Sequence changes in a nanobody against an iron-sulfur cluster assembly accessory protein from Nitrospiraceae

Target, an iron-sulfur cluster assembly accessory protein (possibly one domain of it): MDSTETTVTPVITLSEAAAKEVKRLINVQGITEGGLRIGVKGGGCSGLSYTVNFDEKISQYDSVFEIDGIKVIVDAKSAIYLQGTQLDFSKDLTGGAFRFVNPNAQKTCGCGESFSA
Starting binder, a nanobody: QVQLVESGGGLVQAGGSLRLSCAASGFTYPIKYTWWYRQAPGKEREWVAAILSIDDETWYADSVKGRFTISRDNAKNTVYLQMNSLKPEDTAVYYCNVLSKARPYYHGFYWGQGTQVTVSA

Predicted complex (target, then binder):
Amino acid sequence: MDSTETTVTPVITLSEAAAKEVKRLINVQGITEGGLRIGVKGGGCSGLSYTVNFDEKISQYDSVFEIDGIKVIVDAKSAIYLQGTQLDFSKDLTGGAFRFVNPNAQKTCGCGESFSA
Amino acid sequence: QVQLVESGGGLVQAGGSLRLSCAASGFTYPIKYTWWYRQAPGKEREWVAAILSIDDETWYADSVKGRFTISRDNAKNTVYLQMNSLKPEDTAVYYCNVLSKARPYYHGFYWGQGTQVTVSA
């Protein structure tokens, strides 16, 4: 059967643009502690909002990932909705913005909030 | 070597019940969260239920609330999904997914191989 080559998957992926912008913000803002907190607010698939913040606190309910050299912090409930998504950054939006894209979704909105089945 | 083995799937008539098991072995670090996901043919994988190991808090997708119950047996390092009042729409491969540390200070997700549940009309 499967020989256990790699059993570890990340909670999300970062596009090259997103990773670059996160690292730029870390440098500009002088962030030395903590990491990038990614979360989901709201109820059900139709009401979800994504959040992206820098945070110094990590609780017992959080999970911590290393993605492209960036420490990423996610609470357990958010992880349910984040798996399989990508954080992107696009200057096509008003002055540049982060968004979440689900590569398996049938559509992507400007906020990146798509879990369509 | 880390293993997650789902079992308990099968064929059942609508209205029936099944209990799925997810047995974990080989983990160096404690399992923090366990989820059940399912994937029907031609559909995206969908979350079903979750349990947090520290305090056994549970939560469920709306489509299964009141019918499915997730539980944990710490002594056996096993998580269960009791599925009652099954509908043909519940037909899918059910996957166990756990969060545990993969190395010091960093977590990772681990997936089982899946177990088939088929609910006939």

Residues were numbered sequentially along each chain. All structures and all effects described here were computed from predicted interfaces; none was measured in an experiment.

The target's site combined a strand edge (T7 to T9, D62 to F65), the adjoining E66 and K71, a helix face (A76 to Y81) and nearby loops (T4 to T6, P10, V11, Q60, Y61, Q83). It offered greasy patches around V8, F65 and I80, and charges at E66, K71 and K77. In the starting model, the first binding loop of the nanobody (CDR1) placed K32 and Y33 at the target's Q60 to D62 and W35 against its I80. In CDR2, the binder's L52 met the target's Y61, and E57 paired with its K77. CDR3 supplied the most contacts: the binder's L99, Y106 and F109 all reached the target's F65, R103 paired with its E66, H107 bonded to its V64, and A102 and Y110 touched its V8.

1. Round 1 combined three CDR3 changes, L99S, A102I and Y110F. Together they were predicted to be advantageous, and the set was carried into the template. The binder's L99 had rested against the target's F65; S99 instead formed a hydrogen bond to its S63. I102 only grazed the target's V8, while F110 kept the V8 contact that Y110 had made. A polar side chain plausibly suited the target's S63, but the three effects could not be separated.

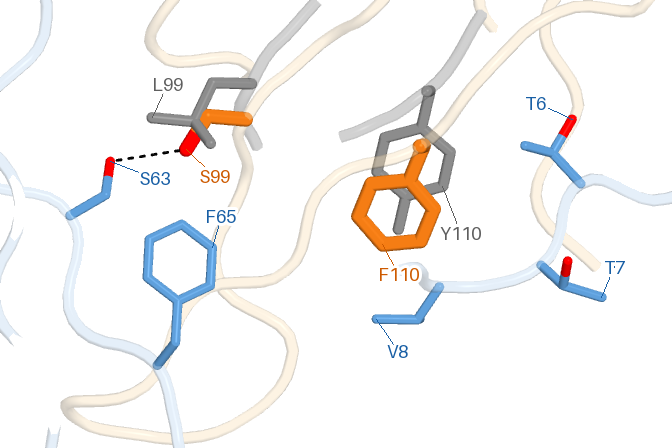
Close-up of Y110F and L99S, with the old side chains gray, the new ones orange and target residues T6, T7, V8, S63 and F65 blue. Each close-up shows one of several predicted models, with close polar atoms joined by dashes; a bond that most other predictions lack is treated as absent in the text.

2. Round 2 made one change, F109L, near the end of CDR3. It was predicted to be strongly damaging, and the template stayed as it was. The binder's F109 had paired backbone to backbone with the target's T9 while its ring lay against V11 and F65. The model with L109 gave no reliable placement, so no contacts could be compared. Leucine is smaller and lacks the ring, which may have weakened this anchor.

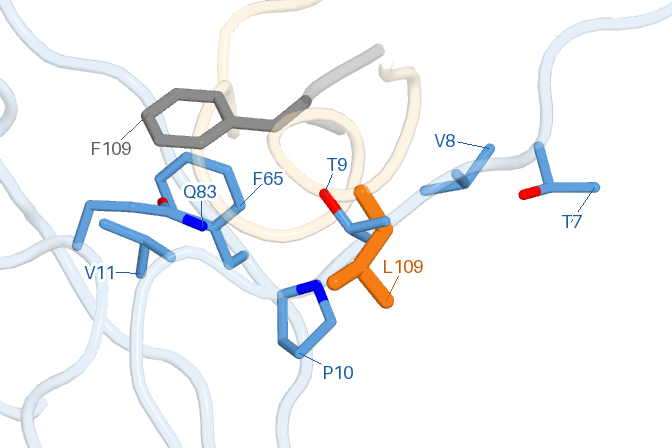
Close-up of F109L, the variant laid onto the earlier design's pose, with target residues T7, V8, T9, P10, V11, F65 and Q83.

3. Round 3 paired Y33R in CDR1 with S99V in CDR3. The pair was predicted to be damaging and was not kept. R33 actually made more contacts than Y33 had, bonding to the backbone of the target's Q60 and Y61 and to its S63. V99, however, lost the hydrogen bond of S99 and only brushed the target's S63. Valine cannot replace that bond, which may have contributed, though the pair was not split.

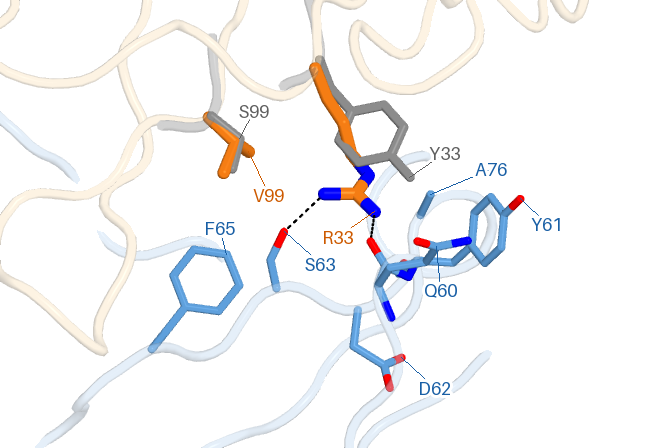
Close-up of Y33R and S99V, with target residues Q60, Y61, D62, S63, F65 and A76.

4. Round 4 tested Y33A alone. This change was predicted to be advantageous and entered the template. Y33 had bonded to the backbone of the target's Y61 and touched its A76; A33 made no lasting contact of its own. Its neighbors gained instead: the binder's K32 met the target's D62, W35 bonded to the backbone of A76, and I54 reached Y61. The small side chain may have given these residues room to settle.

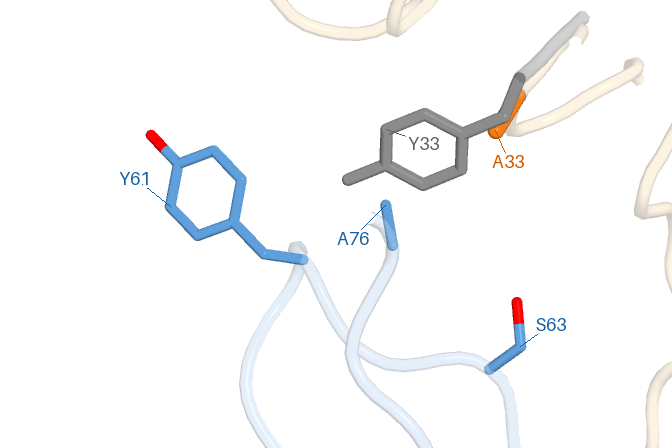
Close-up of Y33A, with target residues Y61, S63 and A76.

5. Round 5 returned to F109L, now beside A33. Again the change was predicted to be strongly damaging, and the template did not move. F109 had kept its backbone pairing with the target's T9 and its contacts with V11 and F65, and also touched Q83. With L109 the binder once more had no dependable pose. Loss of the larger aromatic surface remained a possible reason.

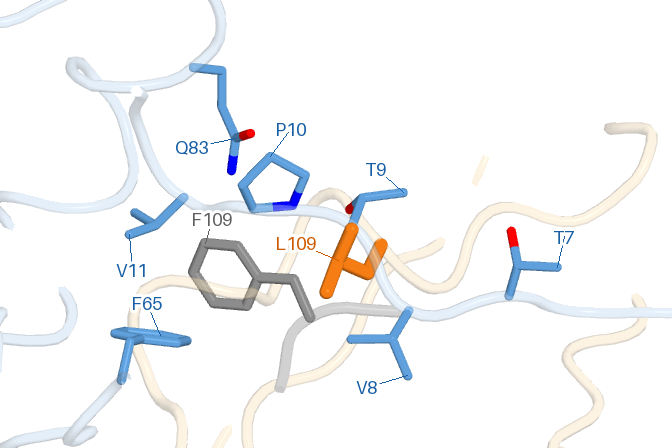
Close-up of F109L, the variant laid onto the earlier design's pose, with target residues T7, V8, T9, P10, V11, F65 and Q83.

6. Round 6 changed S99N in CDR3. The prediction was damaging, so S99 was retained. N99 still formed a hydrogen bond to the target's S63, so the direct contact did not explain the result. Contacts from CDR1 were lost, however: the binder's K32 left the target's D62, and W35 lost A79 and its bond to the backbone of A76. The larger amide may have disturbed its surroundings.

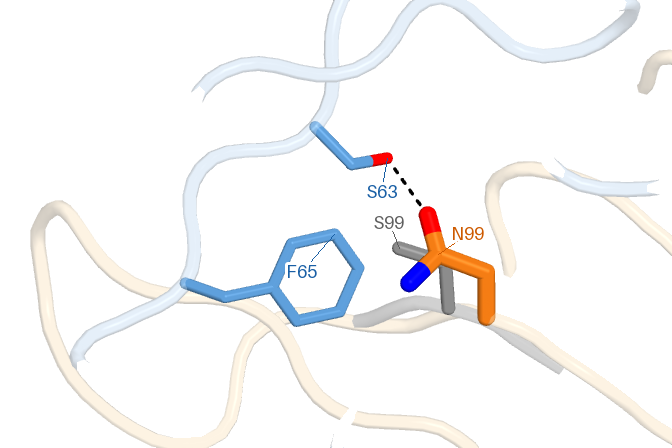
Close-up of S99N, with target residues S63 and F65.

7. Round 7 joined W35F in CDR1 to F109L in CDR3. The pair was predicted to be strongly damaging and was dropped. W35 had lain against the target's A76, A79 and I80, and F109 had held its T9, V11, F65 and Q83. Neither replacement could be placed with confidence. F109L had the same outcome alone in this template, so the result said little about W35F.

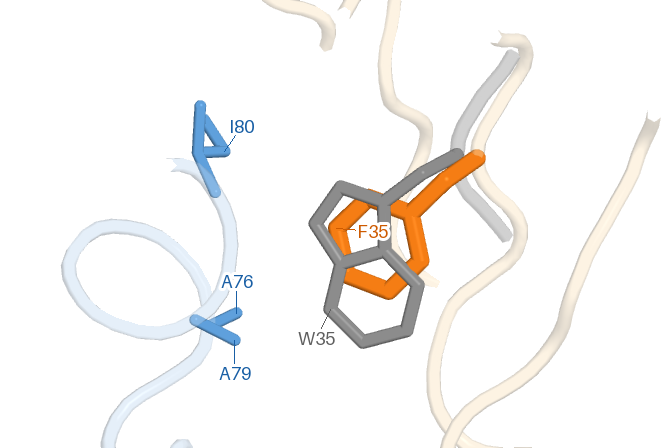
Close-up of W35F, the variant laid onto the earlier design's pose, with target residues A76, A79 and I80.

8. Round 8 combined W35F with S99L, which restored the starting residue at position 99. Together these changes were predicted to be advantageous, and both were carried forward. F35 kept only the contact with the target's I80. L99 gave up the hydrogen bond to the target's S63 but rested against both S63 and F65. A nonpolar side chain suits F65, a plausible gain, although the pair did not show which change mattered.

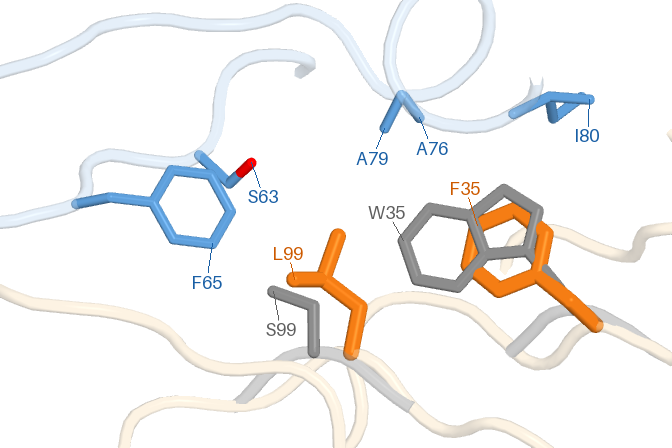
Close-up of W35F and S99L, with target residues S63, F65, A76, A79 and I80.

9. Round 9 brought E57T in CDR2 together with Y106K and F109V in CDR3. The set was predicted to be damaging, and none of it was kept. Neither E57 nor T57 held a steady contact here. K106 formed a salt bridge with the target's E66 but lost V64 and F65, while the binder's R103 lost its own salt bridge with E66. V109 kept the T9 backbone pairing but lost P10, A79 and Q83. Valine's smaller size may explain that narrower contact.

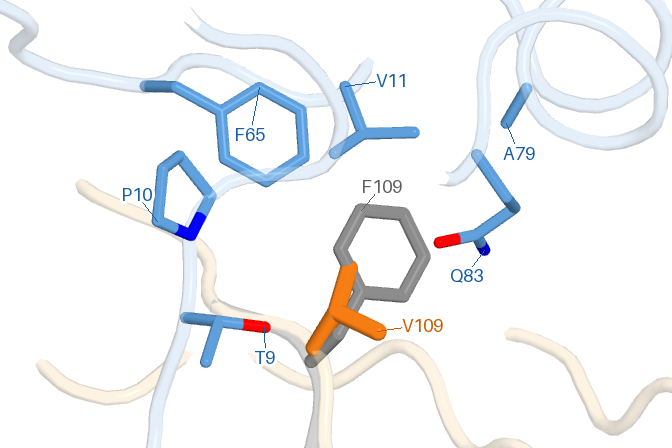
Close-up of F109V, with target residues T9, P10, V11, F65, A79 and Q83.

10. Round 10 tested D55S in CDR2 with Y105F and F110Y in CDR3. The set was predicted to be tolerated, with essentially no change, and the template was left alone. Positions 55 and 105 had little contact with the target before or after. Y110 met the same T6 and V8 as F110 had. Both are aromatic and similar in size, which fits the neutral result.

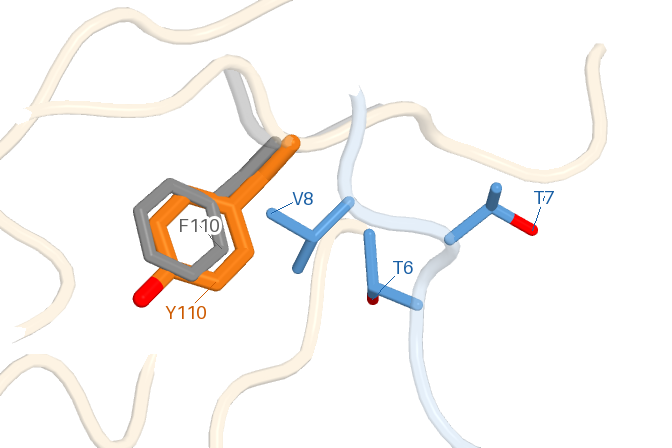
Close-up of F110Y, with target residues T6, T7 and V8.

11. Round 11 paired Y105E with F109L. This time the combination was predicted to be advantageous, and both changes joined the template. Y105 had only skimmed the target's V64, whereas E105 formed a salt bridge with its K71. L109 kept the T9 backbone pairing and rested against V11, F65 and Q83. The opposite charges of E105 and K71 offer a likely benefit. Why leucine was now accepted was not clear, since Y105E was not tested alone and position 99 had also changed since the earlier attempts.

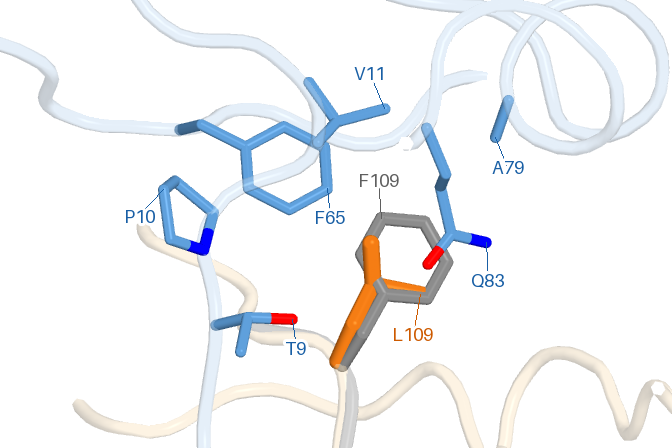
Close-up of F109L, with target residues T9, P10, V11, F65, A79 and Q83.

12. Round 12 changed L109P. It was predicted to be strongly damaging and was rejected. L109 had contributed both the backbone pairing with the target's T9 and contacts with V11, F65 and Q83; P109 left no trustworthy pose. Proline has no backbone N-H to offer and is rigid, so it was probably a poor fit where backbone pairing mattered.

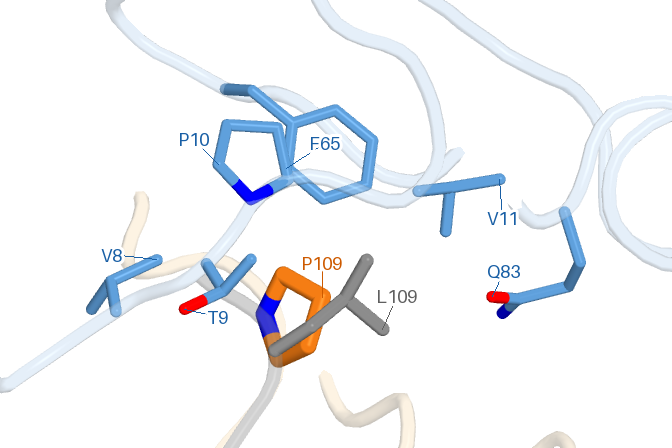
Close-up of L109P, with target residues V8, T9, P10, V11, F65 and Q83.

13. Round 13 combined L52I in CDR2 with L109V in CDR3. The pair was predicted to be damaging, and the template was unchanged. L52 had rested against the target's Y61; I52 merely grazed its A76. V109 retained T9, V11 and F65 but lost Q83, consistent with its shorter side chain. The two losses could not be weighed separately.

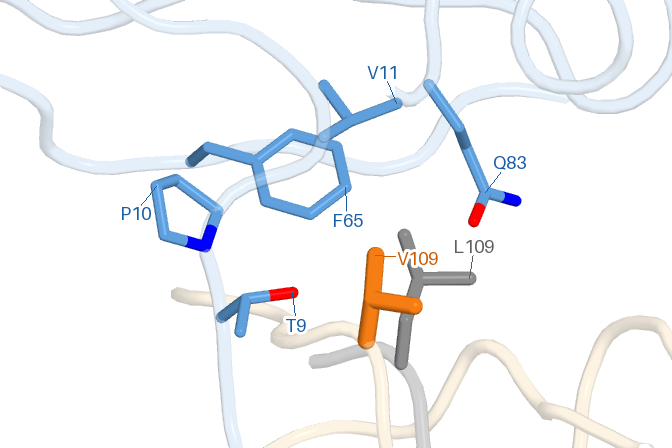
Close-up of L109V, with target residues T9, P10, V11, F65 and Q83.

14. Round 14 made L99D and H107G, both in CDR3. Together they were predicted to be strongly damaging and were discarded. D99 bonded to the target's S63 but lost F65. G107 lost the hydrogen bonds that H107 had made with V64 and barely met F65. The salt bridge between the binder's E105 and the target's K71 also disappeared. Glycine has no side chain to replace histidine's contacts, a probable part of the loss.

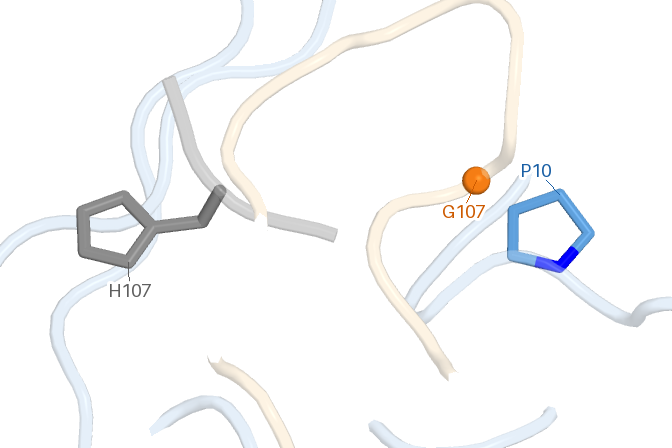
Close-up of H107G, the old binder laid onto the new pose, with target residue P10.

15. Round 15 grouped E57Q in CDR2 with N97Q and L99I in CDR3. The group was predicted to be tolerated, with no real difference, and was not adopted. E57 had formed a salt bridge with the target's K77, which uncharged Q57 could not. Q97 kept the hydrogen bond to Q83, while I99 touched S63 and A79 only lightly. New contacts from the binder's F35 to A79 and D55 to Y61 may have offset these losses.

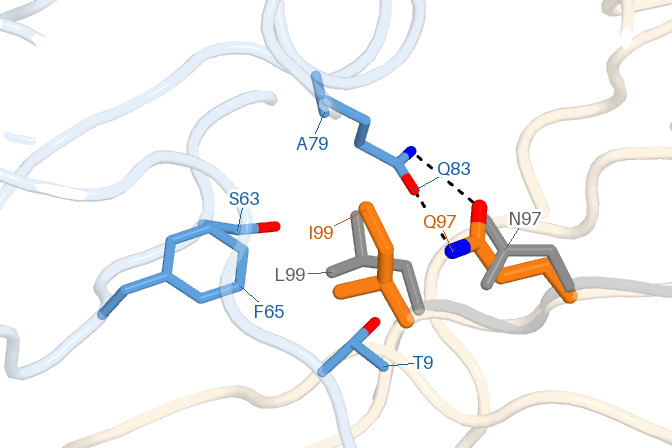
Close-up of L99I and N97Q, with target residues T9, S63, F65, A79 and Q83.

16. Round 16 combined Y106L, L109V and F110Y in CDR3. The set was predicted to be damaging, and the template was kept. L106 still met the target's V64, F65 and E66 but lost K71, and E105 lost its salt bridge with that same lysine. V109 again gave up Q83, while Y110 held T6 and V8 and added T7. Leucine's smaller, nonaromatic side chain may have served position 106 less well, but the changes were not tested apart.

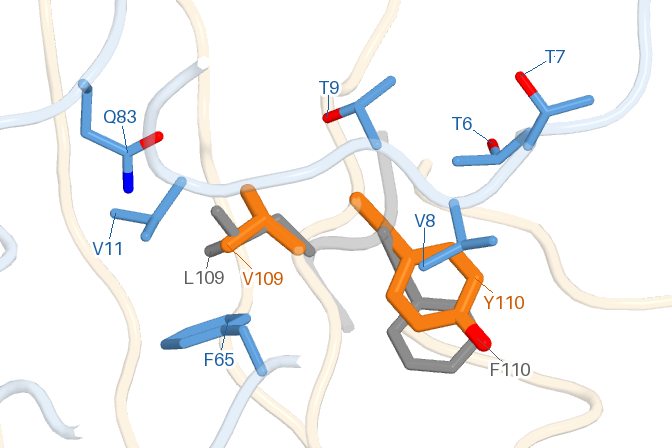
Close-up of L109V and F110Y, with target residues T6, T7, V8, T9, V11, F65 and Q83.

The best design was therefore the template set in round 11. It differed from the start by Y33A, W35F, A102I, Y105E, F109L and Y110F, and was predicted to be far better, with a confidently modelled interface.

Final binder: QVQLVESGGGLVQAGGSLRLSCAASGFTYPIKATFWYRQAPGKEREWVAAILSIDDETWYADSVKGRFTISRDNAKNTVYLQMNSLKPEDTAVYYCNVLSKIRPEYHGLFWGQGTQVTVSA

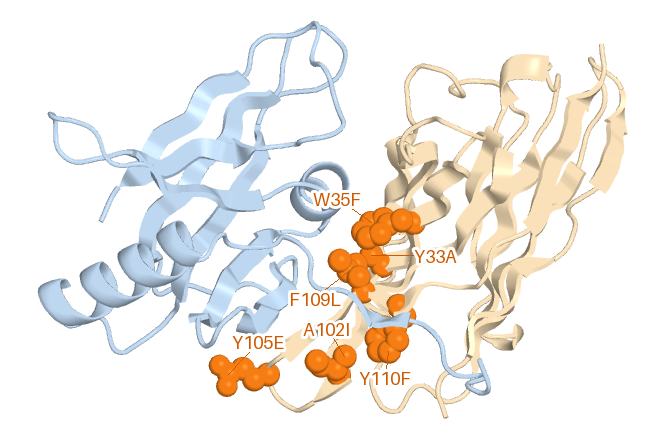
The whole final complex, with the target pale blue, the binder pale orange and the side chains that differ from the start shown as orange spheres.

Overall, the predictions favored a binder whose CDR3 ran along the target's strand edge. Position 109 was the most sensitive: it needed backbone pairing with the target's T9 and a sizable nonpolar side chain against V11 and F65. Phenylalanine served in the earlier templates and leucine in the last, but leucine succeeded only alongside Y105E. Proline should be avoided there, and valine appeared only in sets that did worse.

Around it, the favored choices were tyrosine at 106, histidine at 107 for the target's V64, and an aromatic residue at 110 for T6 and V8. An acid at 105 to meet K71 also looked useful, though its effect was never isolated. At 99, leucine against S63 and F65 worked in the final setting; serine had served earlier, asparagine did worse, and aspartate appeared only in a strongly damaging pair.

In CDR1, small alanine at 33 was favored over tyrosine, and phenylalanine at 35 was enough to cover I80, though it arrived with another change. In CDR2, leucine at 52 suited Y61, with the doubt that isoleucine was tested only in a pair. The salt bridge from E57 to K77 seemed dispensable. The binder's K32, at the backbone of Q60 and D62, and R103, paired with E66, were never varied, so their contacts are best preserved.